The target is a cyclic nucleotide-binding domain-containing protein from Hyphomicrobiales: MSLLKEDVEVLREVPIFASVDPSKLKLLAFASQRLKFDGGQVLCVEGELGDRAFVIVKGTADVFVRAGDTEVKVATVGRNDFIGDMAILCDRPRSATVKAQTSCETLVIGKTQLMGLLKSFPDMGIAMMRVLAFRLERTNKALAQAELDRFHAH

The starting design is a 67-residue minibinder: QSPLEFLLELREEYENFIENREEYRKEGAKRPGSGRELTDEELEYREENFEDFQEYLEEYLEEQRRQ

Co-folded model of the target and the binder:
Amino acid sequence: MSLLKEDVEVLREVPIFASVDPSKLKLLAFASQRLKFDGGQVLCVEGELGDRAFVIVKGTADVFVRAGDTEVKVATVGRNDFIGDMAILCDRPRSATVKAQTSCETLVIGKTQLMGLLKSFPDMGIAMMRVLAFRLERTNKALAQAELDRFHAH
Amino acid sequence: QSPLEFLLELREEYENFIENREEYRKEGAKRPGSGRELTDEELEYREENFEDFQEYLEEYLEEQRRQ
């Protein structure tokens, strides 16, 4: 399998890209770069402005958030996980610090490249928005059910 | 921005990469989140993608002429 075909398959498995046409995922791969992080290297730091996001192709990374004066590990992410998307989609500071746990191979997606692609191919953006809307609906239903469960426990 | 404008800008980015390969390698060490020069493998990946991208662009232009 060519490296391009492998990258497109990884991108297709990222949830927010799951409904995007494969031709557009190929363009996303062309606009991306492969970058390897050694274990211990930092992909992004909480609170900093970022101009890129990462899709993990291979390896794992740990996610930390600040809790008072300490950093708390809240997740481990791996293949097909999309890191730092909010920084480039919404112009928000990094919400977490992400550090390679193992050697990590990534696809690095620049803000300029992703925004340009979405402006040039708006159907891609619509597909992504539909995934986000579905996830929001599921989250709202889960919150409503949790509130009902709490009520019944009394 | 039109699809064609995006593709031509991307081609220009690739062409700049080819022309300035050694500067590109060293800039990797200065980018946030990397801290090191790009490897030959990382550079070769981008060169291979450029070849595939050129085929993609050619097919895109041919398809547009048929429409």

The site has a hydrophobic helical surface, including target L3, L4, L27, F30, A31 and L117, beside a more polar stretch from Q33 to Q41. Two binder helices cover the hydrophobic surface, and the loop between them reaches the polar stretch. All structures and outcomes here are computed, and none comes from an experiment.

Does F6Y+E13S+E42Y sacrifice binding strength?

Prediction: Yes, strength is sacrificed, and the starting design remains the parent, the best so far on which edits are made. In the first helix, Y6 keeps the old packing and adds hydrogen bonds to target Q113, while S13 gives up a marginal contact. In the second helix, Y42 rests on target Q33, losing the glutamate's hydrogen bond to the target K36 backbone. Binder R36 loses its bond there too, which may outweigh the gains.

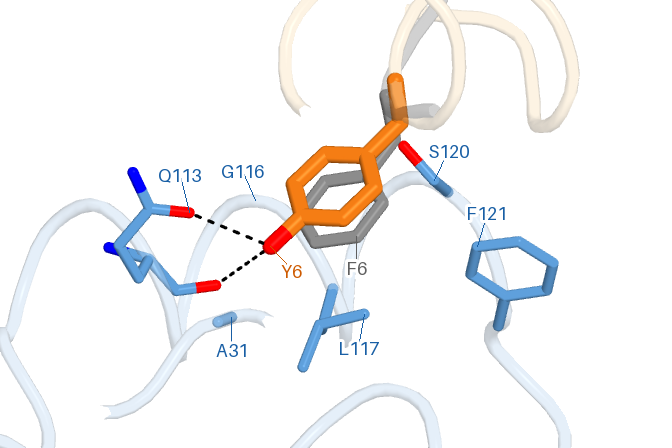
F6Y near target Q113, G116, L117 and S120, with the old side chain gray, the new one orange and target residues blue. The close-ups each come from a single predicted structure, whose polar contacts are dashed; the text goes by what most predictions agree on, which may be fewer bonds.

Does binding rise after L7V+D52R+Y56I?

Prediction: No, it falls sharply. In the parent, these three helical positions cover target L4, K26, L27 and F30, and Y56 hydrogen-bonds to target S23. Shrinking two side chains and reversing a charge may undermine that cover, but the new complex is too uncertain for its contacts to be read.

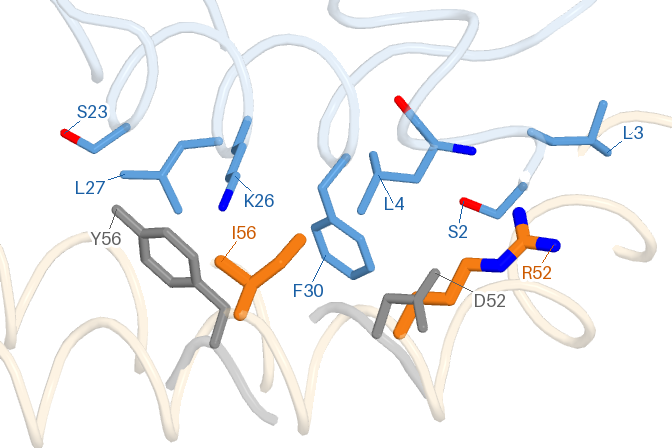
Y56I and D52R near target L4, K26, L27 and F30.

Should S34G+N49M be avoided?

Prediction: No, it boosts binding, and this design becomes the parent. N49, in the second helix, only grazes the target, whereas M49 lies against target L3, L4 and F30, a good match for a flexible, nonpolar side chain. In the loop, G34 loses a backbone hydrogen bond to target Q41, but binder R31 gains contacts with target K36 and F37, and binder R36 forms a salt bridge with target D38. Either edit could be responsible.

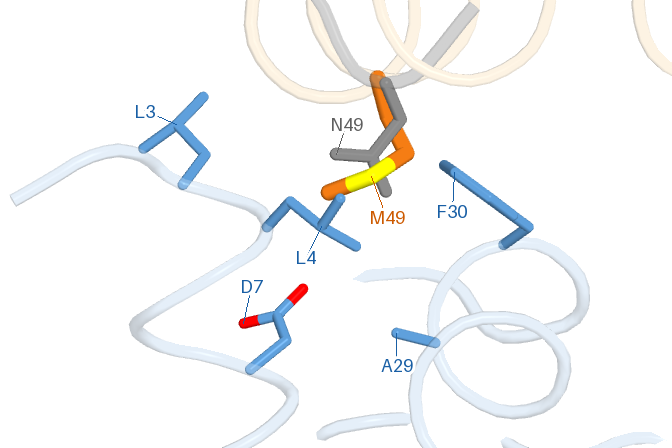
N49M near target L3, L4 and F30.

Does P32Q+M49P+D52N sacrifice binding strength?

Prediction: Yes, binding weakens. Q32 gives up the loop proline's contact with target V42, and binder R31 loses its hold on target L35, K36 and F37. P49 reaches only target F30, and a proline may also distort the helix. N52 adds a contact with target L4, apparently too little to compensate.

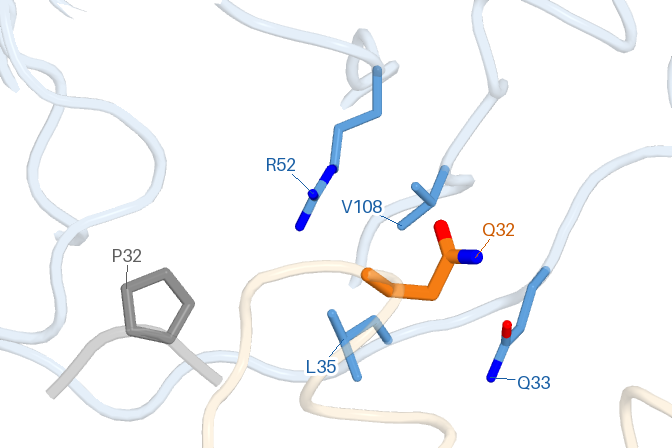
P32Q near target Q33, L35 and R52, with the old binder laid onto the new pose.

Does binding rise after P3L+E42W?

Prediction: No, it falls a long way. Binder L3 touches target F121 just as the proline does. W42 leans on target R34 but loses the hydrogen bond to the target K36 backbone, as does binder R31. A bulky ring at position 42 again seems ill suited to this strand, though neither design tests it alone.

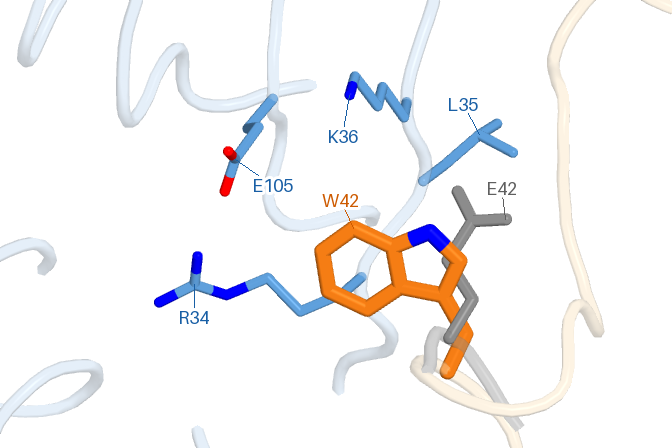
E42W near target R34, L35 and K36.

Should L7I+R36S+F53S be avoided?

Prediction: Yes, binding drops steeply. I7, like the leucine, hardly reaches target L27. S36 loses the loop's salt bridge to target D38 and finds no lasting partner. S53 still touches target F30 but offers much less nonpolar surface than a ring, so both serines are plausible causes.

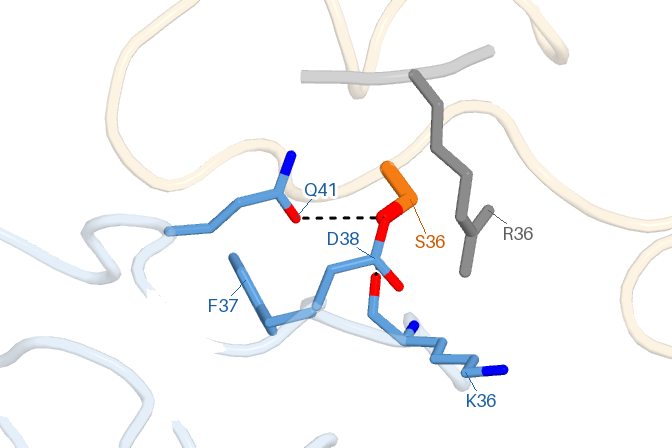
R36S near target K36, D38 and Q41.

Does L10M+E48K+M49G sacrifice binding strength?

Prediction: Yes, strength is lost. M10 keeps the contacts with target F30 and A31, and K48 keeps the one with target L3. The clearest change is G49, which abandons target L3 and L4 and scarcely meets F30. Losing the methionine's packing is the likeliest cause, and glycine also tends to destabilize helices.

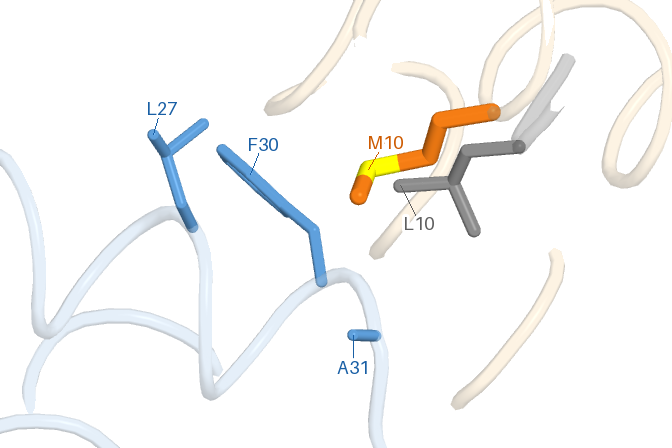
L10M near target L27, F30 and A31.

Does binding rise after D52E+Y56S?

Prediction: No, it stays about flat, and the parent is kept. The longer E52 reaches target L4 as well as F30. S56 trades the ring's packing against target K26 and L27 for a hydrogen bond to K26, while still touching F30. Gains and losses may cancel.

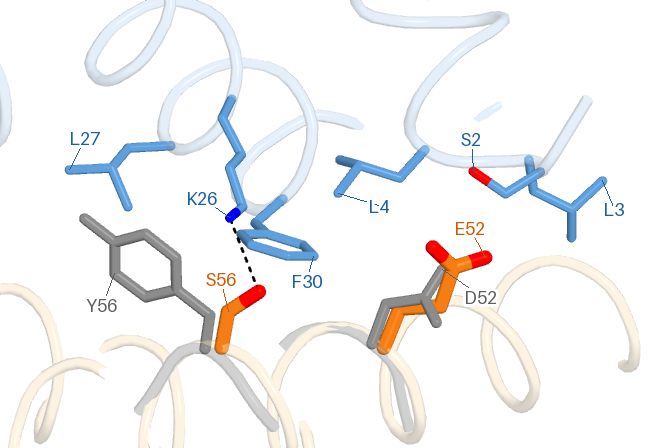
Y56S and D52E near target L4, K26, L27 and F30.

Should Q1N+L10I+Y45K be avoided?

Prediction: Not necessarily; it's neutral, and the edits are not carried forward. N1 keeps the backbone hydrogen bond to target S120, while I10 holds target A31 but loses F30. In the second helix, K45 exchanges the tyrosine's hydrogen bonds to target L3, D7 and R34 for a salt bridge with target E105. The nearby positive charge of R34 may offset that gain.

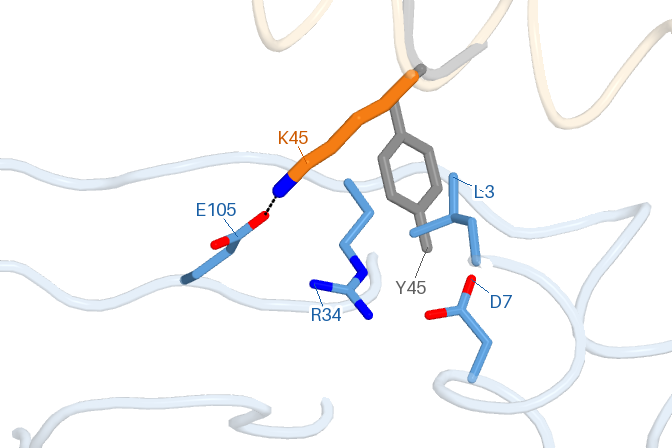
Y45K near target L3, D7, R34 and E105.

Does Y45F+M49R sacrifice binding strength?

Prediction: No, strength is roughly preserved, and the parent stays. Without the hydroxyl, F45 loses its hydrogen bonds but still lies on target L3 and R34. R49 gives up target L3, keeps L4 and F30, and adds a salt bridge to D7 and a hydrogen bond to the A29 backbone. Arginine's long stem may partly stand in for methionine while its tip replaces the lost polar contacts.

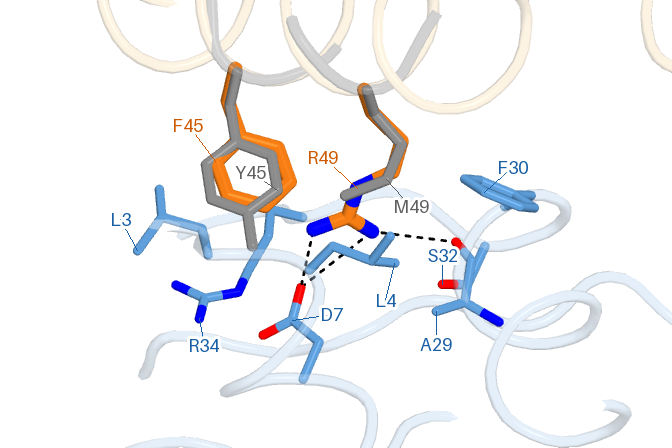
M49R and Y45F near target L3, L4, D7, F30 and R34.

Does binding rise after F6W+Y45R?

Prediction: Yes, it rises, and this design is the new parent. The larger W6 leaves target S120 but spans two helices, touching target L27 and A31 as well as G116 and L117, and it hydrogen-bonds to the Q113 backbone. R45 keeps the packing on target L3 and R34 and replaces the tyrosine's hydrogen bonds with salt bridges to target E6 and D7, despite the like charge of R34. Both changes look helpful, and their shares cannot be separated.

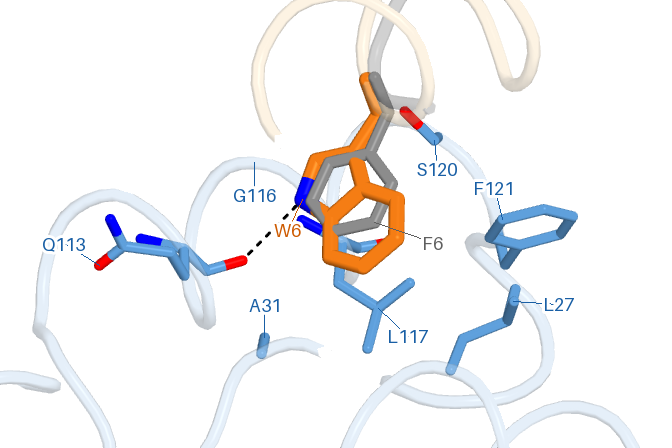
F6W near target L27, A31, Q113, G116 and L117.

Should Q1M+Y24A+E42D be avoided?

Prediction: No, it improves binding, and all three edits pass to the next parent. At the binder's tip, M1 adds packing on target G116, while A24 removes only a faint contact with target Q33. The shorter D42 swaps a hydrogen bond to the target K36 backbone for a salt bridge with that lysine, which binder E41 relinquishes. Binder G33 also gains backbone hydrogen bonds with target V42 and L43, so some of the benefit may come from a better-seated loop.

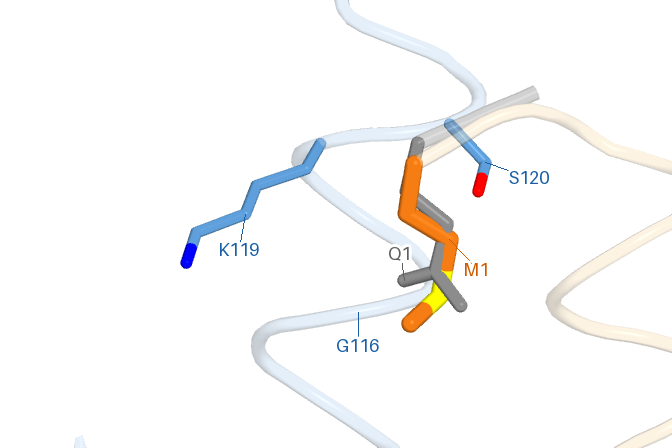
Q1M near target G116, K119 and S120.

Does P32F+R46Y sacrifice binding strength?

Prediction: Yes, a great deal of it. P32 sits against target V42 and V45, whereas F32 moves to target Q33, and binder G33 loses its hydrogen bonds to target V42, L43 and R52. Y46 stays on target Q33 but lacks the arginine's bond to the S32 backbone. The rigid proline may help hold the loop in a shape that pairs with the target.

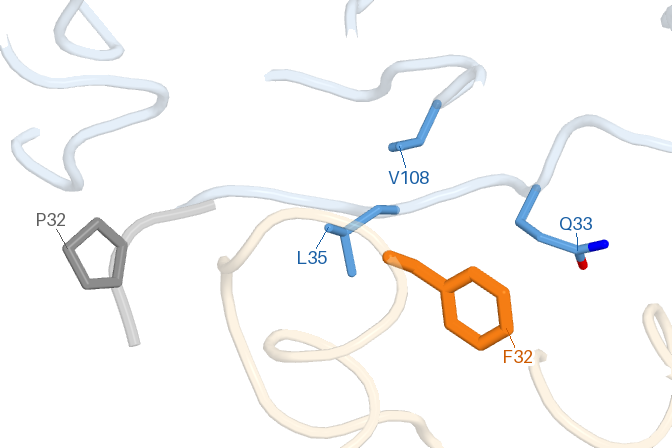
P32F near target Q33, L35 and V108, with the old binder laid onto the new pose.

Does binding rise after G34S+R45Y?

Prediction: No, it falls substantially. Both edits restore starting residues. Y45 makes a hydrogen bond to target D7 in place of the salt bridges to E6 and D7, suggesting that the charge matters in this parent. Binder position 34 has little contact either way, though glycine might permit a loop shape that serine resists. Binder M1 also slips off target G116.

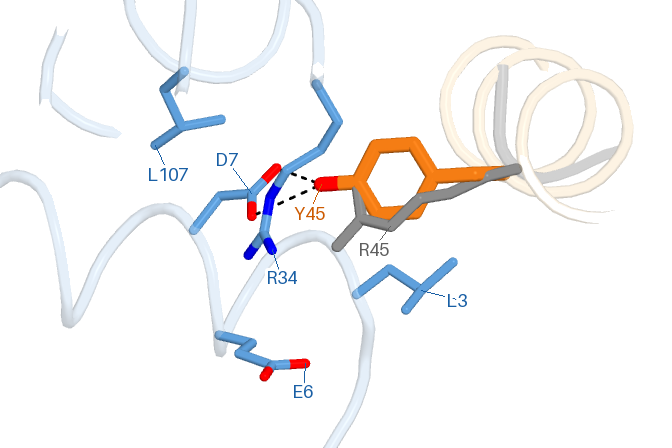
R45Y near target L3, E6, D7 and R34.

Should Y14H+R36Y be avoided?

Prediction: Yes, binding drops heavily. In the first helix, H14 keeps the hydrogen bond to the target F30 backbone but loses the packing on that residue. Y36 still bonds to the target K36 backbone, yet rests on Q41 instead of K36 and the acidic D38. Binder G33 loses its backbone bonds as well, which points to a disturbed loop.

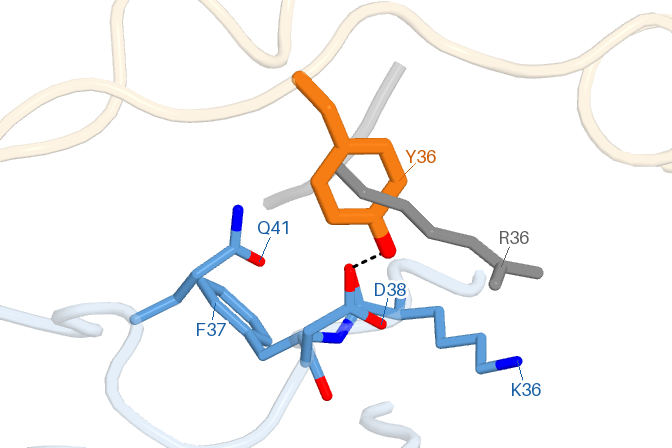
R36Y near target K36, D38 and Q41.

Does R36E+R45Q+F53M sacrifice binding strength?

Prediction: Yes, and the loss is large. E36 keeps the backbone pairing with target K36 but puts a negative charge beside target D38. Neutral Q45 loses the salt bridges to target E6 and D7, and binder D42 loses its own to target K36. M53 still covers target F30 and adds K26, so the charge changes are the likelier cause.

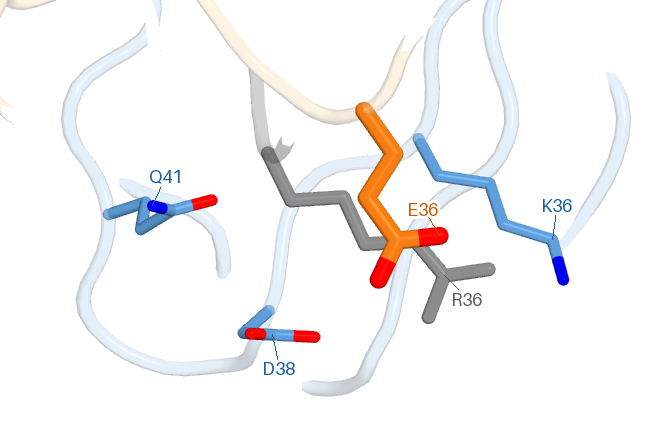
R36E near target K36, D38 and Q41.

Does binding rise after R36E+E48D+Y56L?

Prediction: No, it falls far below the parent's. There, R36 lies against target K36 and D38, E48 against target L3, and Y56 against target K26, L27 and F30. The edited binder cannot be placed reliably, so repulsion from D38 and reduced packing are only possible explanations.

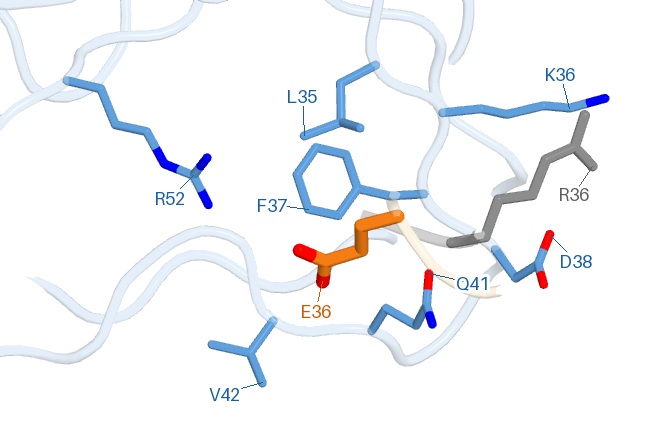
R36E near target K36, F37, D38 and Q41.

Which design is best overall?

It carries S34G+N49M, F6W+Y45R and Q1M+Y24A+E42D, and is predicted to bind far better than the start, with a confidently modelled interface. Its sequence is: MSPLEWLLELREEYENFIENREEARKEGAKRPGGGRELTDEDLERREEMFEDFQEYLEEYLEEQRRQ

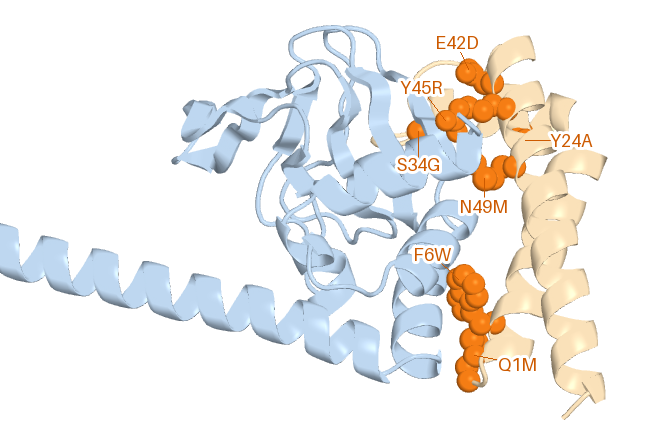
The final complex, with the target pale blue, the binder pale orange and side chains that differ from the start as orange spheres.

What does this target want from a binder?

The predictions favor broad nonpolar cover of the target's helices: a large aromatic at binder position 6, a long side chain such as methionine at 49, and binder L10, Y14 and F53 around target F30. At the edges they favor matched charges, with R45 facing target E6 and D7, D42 facing target K36, and R36 beside target D38. In the binder's loop they favor P32 and G34, which may help G33 pair with the target backbone.

They disfavor aromatics at binder position 42, proline or glycine at 49, and replacement of P32 or R36, while positions 52 and 56 tolerate some changes. Because every design combines edits, these preferences for individual positions remain inferences.